Reading a Nanobody Interface on a DinB-like Protein

The target is a DinB-like domain-containing protein from Paenibacillaceae; the stretch used here may be one domain of it.

Target sequence: MEYGMVNVLDRHLEPVLVMLEQLVEVCPEDIWLDRRRNYWKHVLHAITGIAFWMRQQDETFQLPDFGNGISPDFEDESTASPTMAEVTGYIRQMKDKAVGFLKQLDDSGLLAASAVYPPMTQADVVIMQIRHIQHHIGYCNHILSESGHHTVLWQG

The binder is a nanobody, a single antibody domain of 125 residues.

Starting binder sequence: QVQLQESGGGLVQAGGSLRLSCAASGHTDSISAVGWFRQAPGKEREFVGAILWRDGSTSYADSVKDRFTISRDNAKNTVYLEMNNLKPEDTAVYYCAAAEFAPGPSKYSFFYEYWGQGTQVTVSS

Predicted complex (target, then binder):
């Protein structure tokens, strides 16, 4: 068992990323495609926070691009949805990005200011992602439960 | 969920002033930021400004900086956009948007989960 603060934060980030991936795997097709529920947009919104906040030095932010005018913006009435496989692939890419981000930090590095938003430390950025992702997991689980489907369970 | 309703749009002469309101209802305790966006006919939607609910920090697009002010009413779930020294170029449909998680007053429309229907502002020369 590793006891450094970076490893503590990673142990809490990984379970929410697992749950987010499971939300894609269990989602019924009719819920995935229902634009009034915005299920996949909640998933993308949650995971794209990693792309925005956990950037390497000199990296510019890019919105996820699945082609053909697909937009993750909640108000955008795009004509198409991404596939579940495309979103799962993006989640896995962002899991790798988060691992790489944490591997470059030591415990003193967690106290350094974020290059993205200097009022926050790197520790704030990581904790914010954990909170943000878990928040949107709650939204997606509510959609599943309200529609009579099994929810994604808590990962310890 | 959160519902947003803009009001206060209308016709105003260039150099004039107008105040827009964004009233939030529903699960409003979860709101952390409100942004204003606008879209002129045939143009892309653009960021106007945003306010972070907790500490009142704001950000503005360069084109409206020093002319527009965003504020909120603590007693109501309402955000205001005060527009001064209006120009014909400010003519657009104005939208308010709310985010449940926003670490700062973000210019990126992607971070806003809830959107109003919009209110028309027309600035005549």
């Amino acid at each position: 068992m590793e006891y450094g603060m970076v490893n503590v934060l990673d142990r809490h980030l990984e379970p929410v990323l697992v749950m987010l991936e499971q939300l894609v795997e269990v989602c019924p097709e009719d819920i995935w495609l229902d634009r009034r529920r915005n299920y996949w947009k909640h998933v993308l919104h949650a995971i794209t926070g990693i792309a925005f906040w956990m950037r390497q030095q000199d990296e510019t932010f890019q919105l996820p691009d699945f082609g053909n005018g697909i937009s993750p913006d909640f108000e955008d009435e795009s004509t198409a949805s991404p596939t579940m496989a495309e979103v799962t692939g993006y989640i896995r890419q962002m899991k790798d990005k988060a691992v790489g981000f944490l591997k470059q930090l030591d415990d003193s590095g967690l106290l350094a200011a974020s290059a993205v938003y200097p009022p926050m430390t790197q520790a704030d950025v990581v904790i914010m992602q954990i909170r943000h992702i878990q928040h949107h997991i709650g939204y997606c689980n509510h959609i599943l439960s309200e529609s009579g489907h099994h929810t994604v369970l808590w990962q310890g | 969920q959160v519902q947003l309703q803009e009001s206060g749009g209308g016709l105003v002469q260039a150099g004039g002033s107008l105040r827009l309101s964004c009233a939030a209802s529903g699960h409003t305790d979860s709101i952390s930021a409100v942004g204003w966006f606008r879209q002129a006919p045939g143009k892309e939607r653009e960021f106007v400004g945003a306010i972070l609910w907790r500490d009142g920090s704001t950000s503005y697009a360069d084109s409206v900086k020093d002319r527009f002010t965003i504020s909120r009413d603590n007693a109501k779930n309402t955000v205001y956009l005060e527009m001064n020294n209006l120009k014909p170029e400010d003519t657009a449909v104005y939208y308010c948007a709310a985010a449940e998680f926003a670490p700062g007053p973000s210019k990126y429309s992607f971070f806003y989960e809830y959107w109003g229907q919009g209110t028309q502002v027309t600035v005549s020369s």

Numbers run sequentially along each chain, not by an antibody scheme. The site is largely helical, and its surface mixes histidines (His45, His132, His135, His136) with greasy residues (Phe52, Trp53, Met128). Loops add Leu63, Asp73, Glu75 and Met120. The binder meets it mostly through its third loop, CDR3, with small framework contributions from Gln1 on Tyr139 and Trp115 on Glu75.

All structures and outcomes here are computed; nothing has been measured in the laboratory. Each trial is compared with the reference, the best design so far, which at first is the starting binder.

Trial 1. Two CDR3 mutations come together: tryptophan in place of Pro103 and glutamine in place of Phe110. Pro103 packs on target residues Trp53, Met120 and Met128. Phe110 packs on His45, Thr48, Leu63 and Pro72, and its backbone hydrogen-bonds to His45. Introducing the pair into the binder lowers its predicted affinity for the target by a large margin, so the reference stays. Neither new side chain can be placed reliably. A polar amide is probably a poor match for the greasy surroundings of position 110, but the pairing hides each mutation's share.

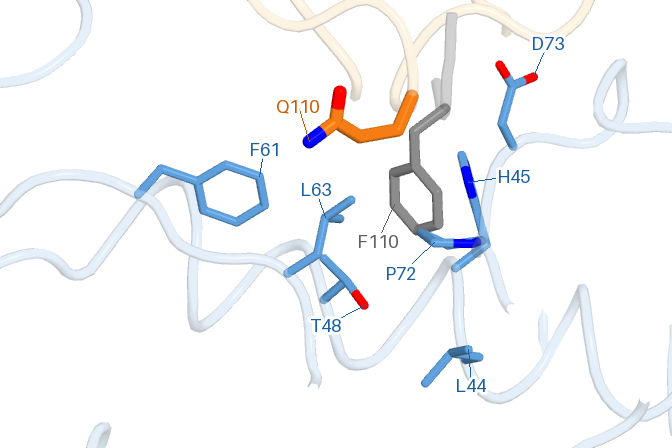
Glutamine (orange) in place of the binder's Phe110 (gray), with target residues (blue) including His45, Thr48, Leu63 and Pro72. Here and below, any dashes link polar atoms that lie close in one sampled model; the description keeps to bonds found in a majority of the models.

Trial 2. The mutation is phenylalanine in place of Glu113. In CDR3, Glu113 hydrogen-bonds to the target's His45 and His136 and lies against Phe74. Our calculations indicate that the mutation strongly disfavors complex formation with the target, and the reference is kept. The model offers no dependable position for Phe113. A likely reason is that phenylalanine's side chain cannot replace the lost hydrogen bonds in this setting.

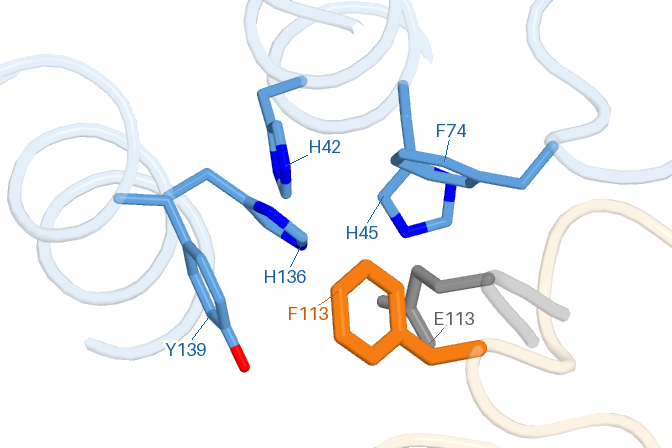
Phenylalanine in place of the binder's Glu113, with the target's His45, Phe74 and His136 among the residues drawn.

Trial 3. Histidine replaces two CDR3 residues at once, Ser109 and Phe111. Ser109 hydrogen-bonds to the target's Asp73, while Phe111 packs on His45 and Phe52. Predicted binding affinity following the double mutation turns out much lower, and the reference does not change. Both histidines lack a trustworthy placement. Histidine is more polar than phenylalanine, which may weaken packing at 111, though the two effects cannot be separated.

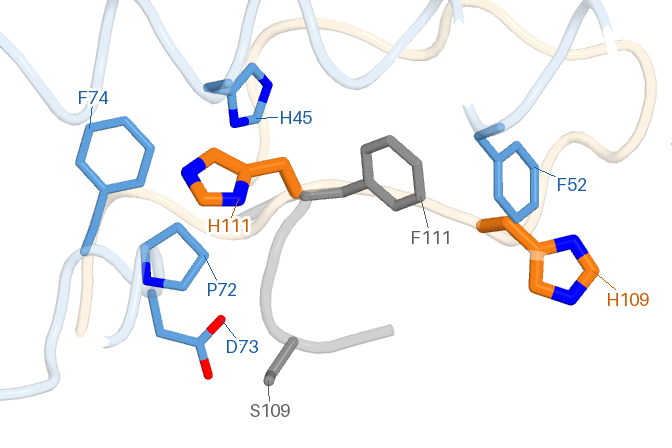
Histidine in place of the binder's Ser109 and Phe111, laid onto the reference's pose, near the target's His45, Phe52 and Asp73.

Trial 4. This trial pairs tryptophan in place of Tyr108 with threonine in place of Ser109. Tyr108 packs on the target's Phe52, and Ser109 holds its hydrogen bond to Asp73. The predicted interface score for the pair is likely worse than that of the reference, which therefore remains. The loss is plain rather than large. With neither new side chain confidently placed, the contacts do not explain it; both replacements are bulkier, so crowding is one possibility.

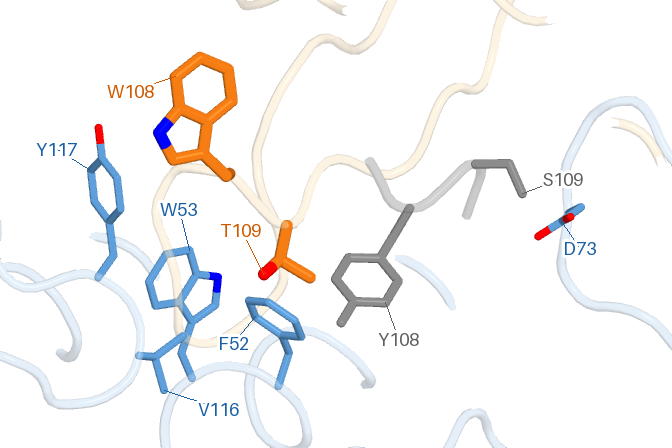
Tryptophan in place of the binder's Tyr108 and threonine in place of Ser109, laid onto the reference's pose, near the target's Phe52 and Asp73.

Trial 5. The mutation is aspartate in place of Glu100, a CDR3 residue that hydrogen-bonds to the target's His135. Introducing it into the binder keeps its predicted affinity for the target about the same, and the reference is retained. Asp100 hydrogen-bonds to both His135 and Tyr139 and packs on His135. Aspartate carries the same negative charge on a shorter side chain, which probably explains why little changes.

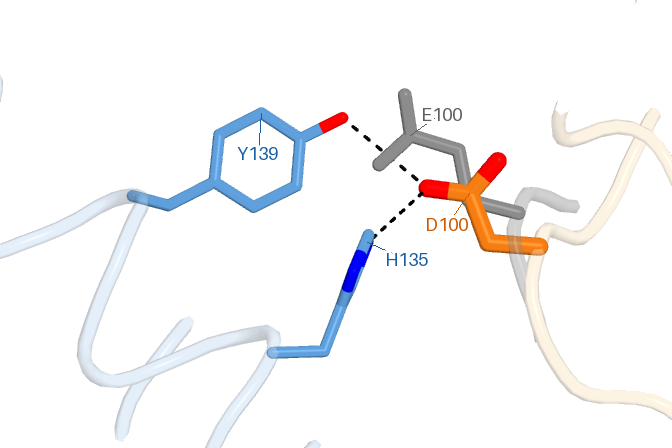
Aspartate in place of the binder's Glu100, with the target's His135 and Tyr139.

Trial 6. Position 113 returns, now with serine in place of Glu113, the residue that hydrogen-bonds to the target's His45 and His136 and packs beside Phe74. Our calculations indicate that this mutation strongly disfavors complex formation with the target; the reference stands. No reliable placement emerges for Ser113. Serine is polar but small and uncharged, so it probably cannot span the same contacts.

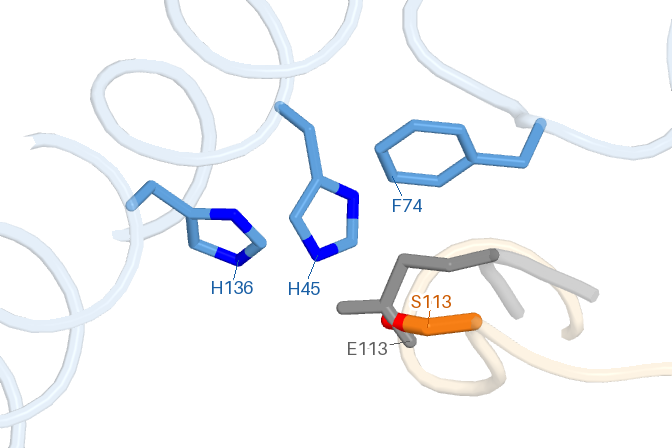
Serine in place of the binder's Glu113, with the target's His45, Phe74 and His136.

Trial 7. Glutamine takes the place of Phe111, which packs on the target's His45 and Phe52. Predicted binding affinity following this mutation turns out much lower, and the reference is unchanged. Gln111 has no dependable position in the model. Because this mutation stands alone, the loss belongs to position 111 itself, and the likely reason is a polar side chain where an aromatic one had packed.

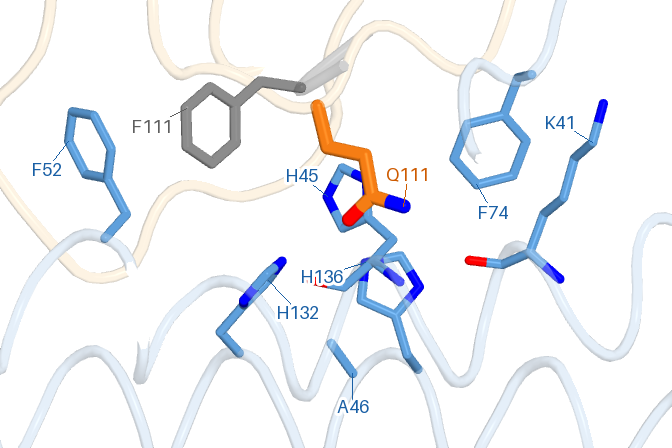
Glutamine in place of the binder's Phe111, laid onto the reference's pose, with target residues including His45 and Phe52.

Trial 8. Two mutations enter together: arginine in place of Pro105 and asparagine in place of Ser109. Pro105 makes only slight contact with the target's Tyr117; Ser109 hydrogen-bonds to Asp73. The predicted interface score for this pair is likely far worse than that of the reference, which is kept. Neither replacement is placed with confidence, so the contacts leave the cause open. Swapping a rigid proline for a long, charged arginine may disturb the loop.

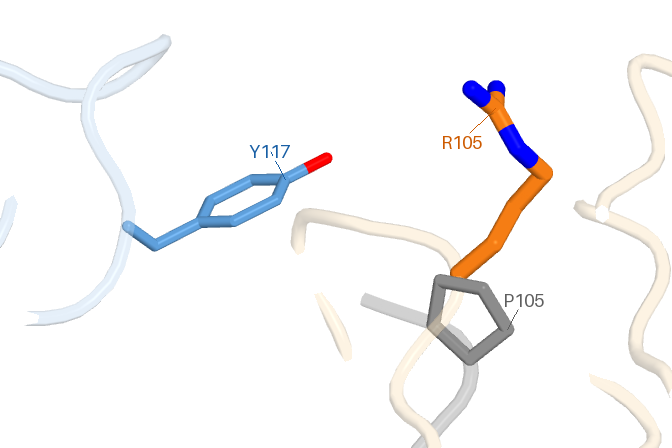
Arginine in place of the binder's Pro105, near the target's Tyr117.

Trial 9. Leucine in place of Phe101 is joined by arginine in place of Tyr108. Phe101 packs on the target's Met128 and His132, and Tyr108 on Phe52. Introducing both into the binder lowers its predicted affinity for the target by a large margin, and the reference stays put. The new side chains have no trustworthy positions. Both mutations remove an aromatic ring, a plausible cause, but the trial cannot say which matters more.

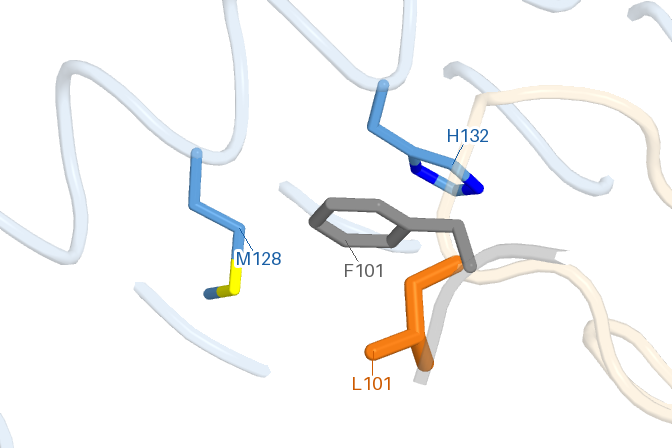
Leucine in place of the binder's Phe101, laid onto the reference's pose, near the target's Met128 and His132.

Trial 10. The mutation is tyrosine in place of Gly104, which has no side chain and only grazes the target's Tyr117. Our calculations indicate that it favors complex formation with the target, and the mutant becomes the new reference. Tyr104 packs on Trp53 and Tyr117. Elsewhere, the binder's Arg45 gains a salt bridge with Asp73, Phe110 reaches Phe52, and Phe111 reaches Trp53. The likely reason is that an aromatic ring now fills space beside two aromatic target residues.

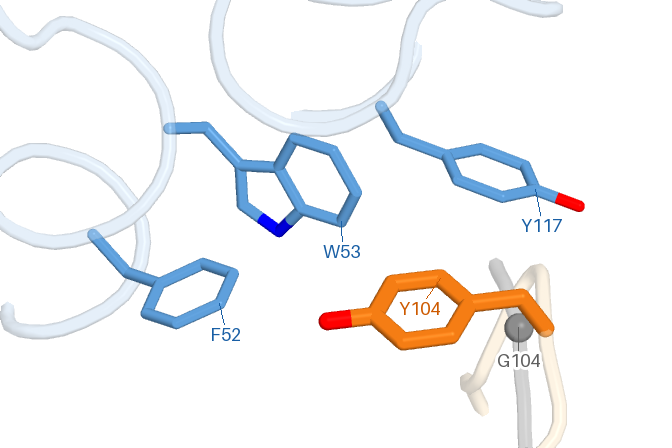
Tyrosine in place of the binder's Gly104, with the target's Phe52, Trp53 and Tyr117.

Trial 11. Tryptophan replaces Phe110, which in the current reference packs on the target's Thr48, Phe52, Phe61 and Leu63 and makes a backbone hydrogen bond to His45. Predicted binding affinity following this mutation turns out higher, and the design is carried forward as the reference. Trp110 keeps the backbone hydrogen bond and all four packing partners, adding His45, Pro72 and Asp73. Its larger aromatic surface probably accounts for the gain.

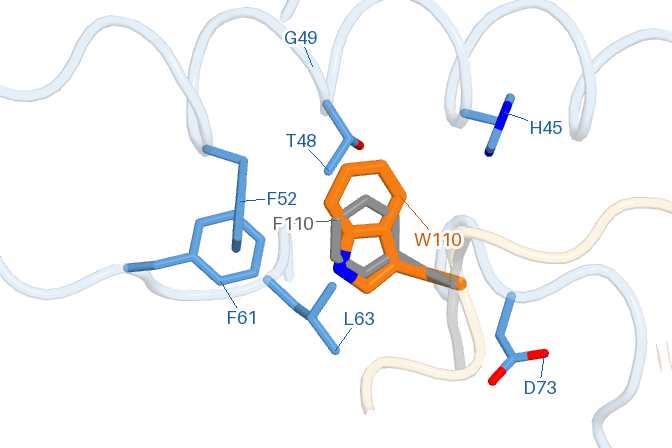
Tryptophan in place of the binder's Phe110, with target residues including His45, Phe52, Phe61 and Leu63.

Trial 12. Glycine is put in place of Glu113, which here hydrogen-bonds to the target's His45 and packs on Phe74 and His136. The predicted interface score for the mutation is likely far worse than that of the reference, which is retained. Gly113 merely brushes Phe74. Trp110 gains contact with Gly49, but the binder's Arg45 loses a hydrogen bond to the backbone of Glu75. Removing the whole side chain at 113 probably costs more than the new contact returns.

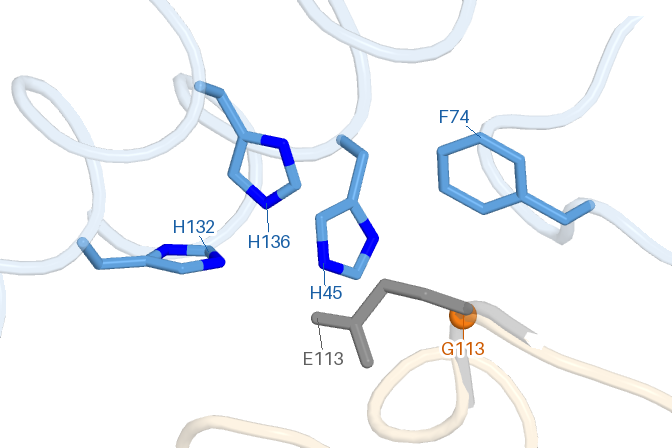
Glycine in place of the binder's Glu113, with the target's His45, Phe74, His132 and His136.

Trial 13. Histidine takes the place of Tyr112, a CDR3 residue in only marginal contact with the target's Phe74. Introducing it into the binder lowers its predicted affinity for the target by a large margin, so the reference holds. His112 cannot be placed reliably. So slight a contact does not explain so large a loss; a role for Tyr112 in shaping the loop is possible but not shown.

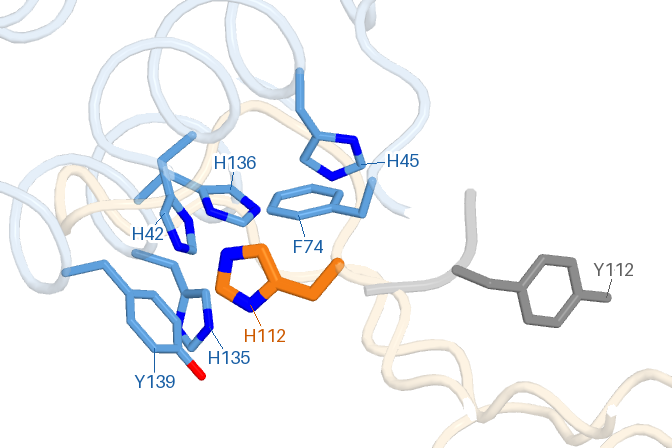
Histidine in place of the binder's Tyr112, laid onto the reference's pose, with target residues including His45, Phe74 and His136.

Trial 14. Methionine in place of Phe111 is combined with phenylalanine in place of Glu113. Phe111 packs on the target's Phe52 and Trp53; Glu113 hydrogen-bonds to His45 and packs on Phe74 and His136. Our calculations indicate that the pair favors complex formation with the target, and it becomes the reference. Met111 keeps both partners, while Phe113 packs on Lys41, His42, His45 and His136. Glu100 also gains contacts with His135 and Tyr139, Trp110 gains Gly49, and Arg45 loses its hydrogen bond to the backbone of Glu75. New packing at 113 may offset the lost hydrogen bond. Phe113 fared badly in Trial 2, but both its partner and its background differ here, so neither can be singled out as the cause.

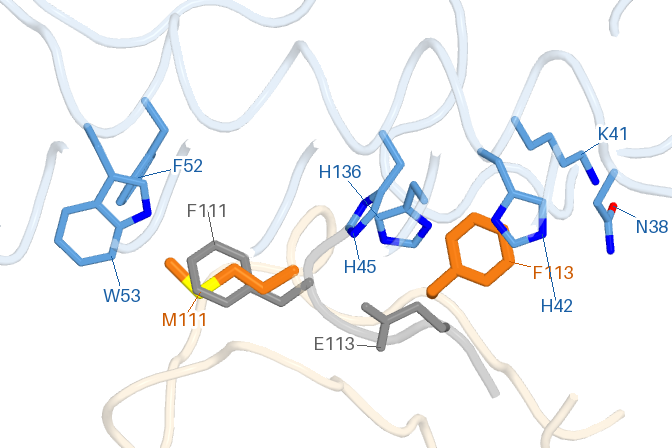
Methionine in place of the binder's Phe111 and phenylalanine in place of Glu113, with target residues including Lys41, His42, Phe52 and Trp53.

Trial 15. The mutation is aspartate in place of Trp110, which packs on the target's His45, Thr48, Gly49, Phe52, Phe61 and Leu63 while its backbone hydrogen-bonds to His45. Predicted binding affinity following this mutation turns out much lower, and the reference is not replaced. Asp110 has no dependable placement. A small, charged side chain is probably a poor substitute for a broad aromatic one among such greasy neighbors.

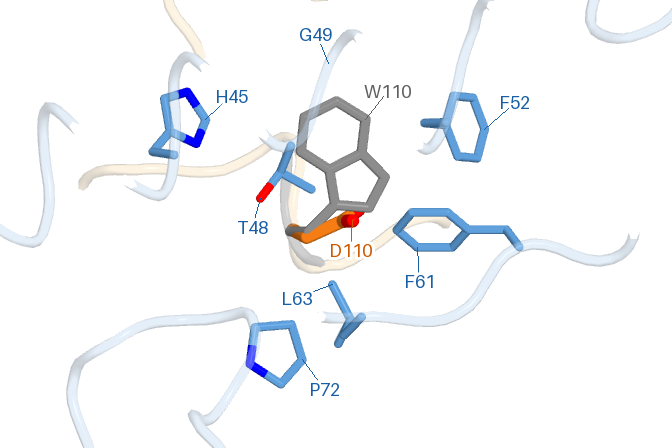
Aspartate in place of the binder's Trp110, laid onto the reference's pose, with target residues including Phe52, Phe61 and Leu63.

The best design overall is therefore the one from Trial 14, carrying Tyr104, Trp110, Met111 and Phe113. It is predicted to bind far better than the starting binder.

Final binder sequence: QVQLQESGGGLVQAGGSLRLSCAASGHTDSISAVGWFRQAPGKEREFVGAILWRDGSTSYADSVKDRFTISRDNAKNTVYLEMNNLKPEDTAVYYCAAAEFAPYPSKYSWMYFYWGQGTQVTVSS

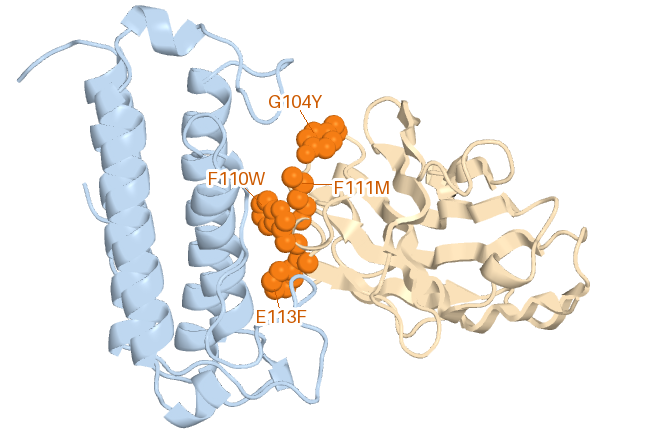
The whole final complex, target pale blue and binder pale orange, with the side chains that differ from the start as orange spheres.

What does this target want from a binder? The predictions favor a CDR3 rich in large, mostly nonpolar side chains. Position 110 is the clearest case: tryptophan is favored over phenylalanine against Thr48, Phe52, Phe61 and Leu63, and aspartate is strongly disfavored. Position 104 favors tyrosine over glycine, beside Trp53 and Tyr117. Position 111 wants a nonpolar side chain facing Phe52 and Trp53; glutamine alone is costly there, while methionine is tested only alongside Phe113.

Position 113 depends on context. Glutamate serves the earlier designs, serine and glycine are poor replacements, and phenylalanine is favored only in the company of Met111, Trp110 and Tyr104. At position 100, a negatively charged side chain suits His135 and Tyr139, with glutamate and aspartate about equal.

Some advice is more tentative. Keeping Phe101, Pro103, Pro105, Tyr108 and Ser109 looks prudent, but their replacements were tried only in pairs. Tyr112 also seems worth keeping, though its contacts do not show why. Above all, the predictions advise against placing polar or charged side chains at 110 and 111, where the target's surface is greasy.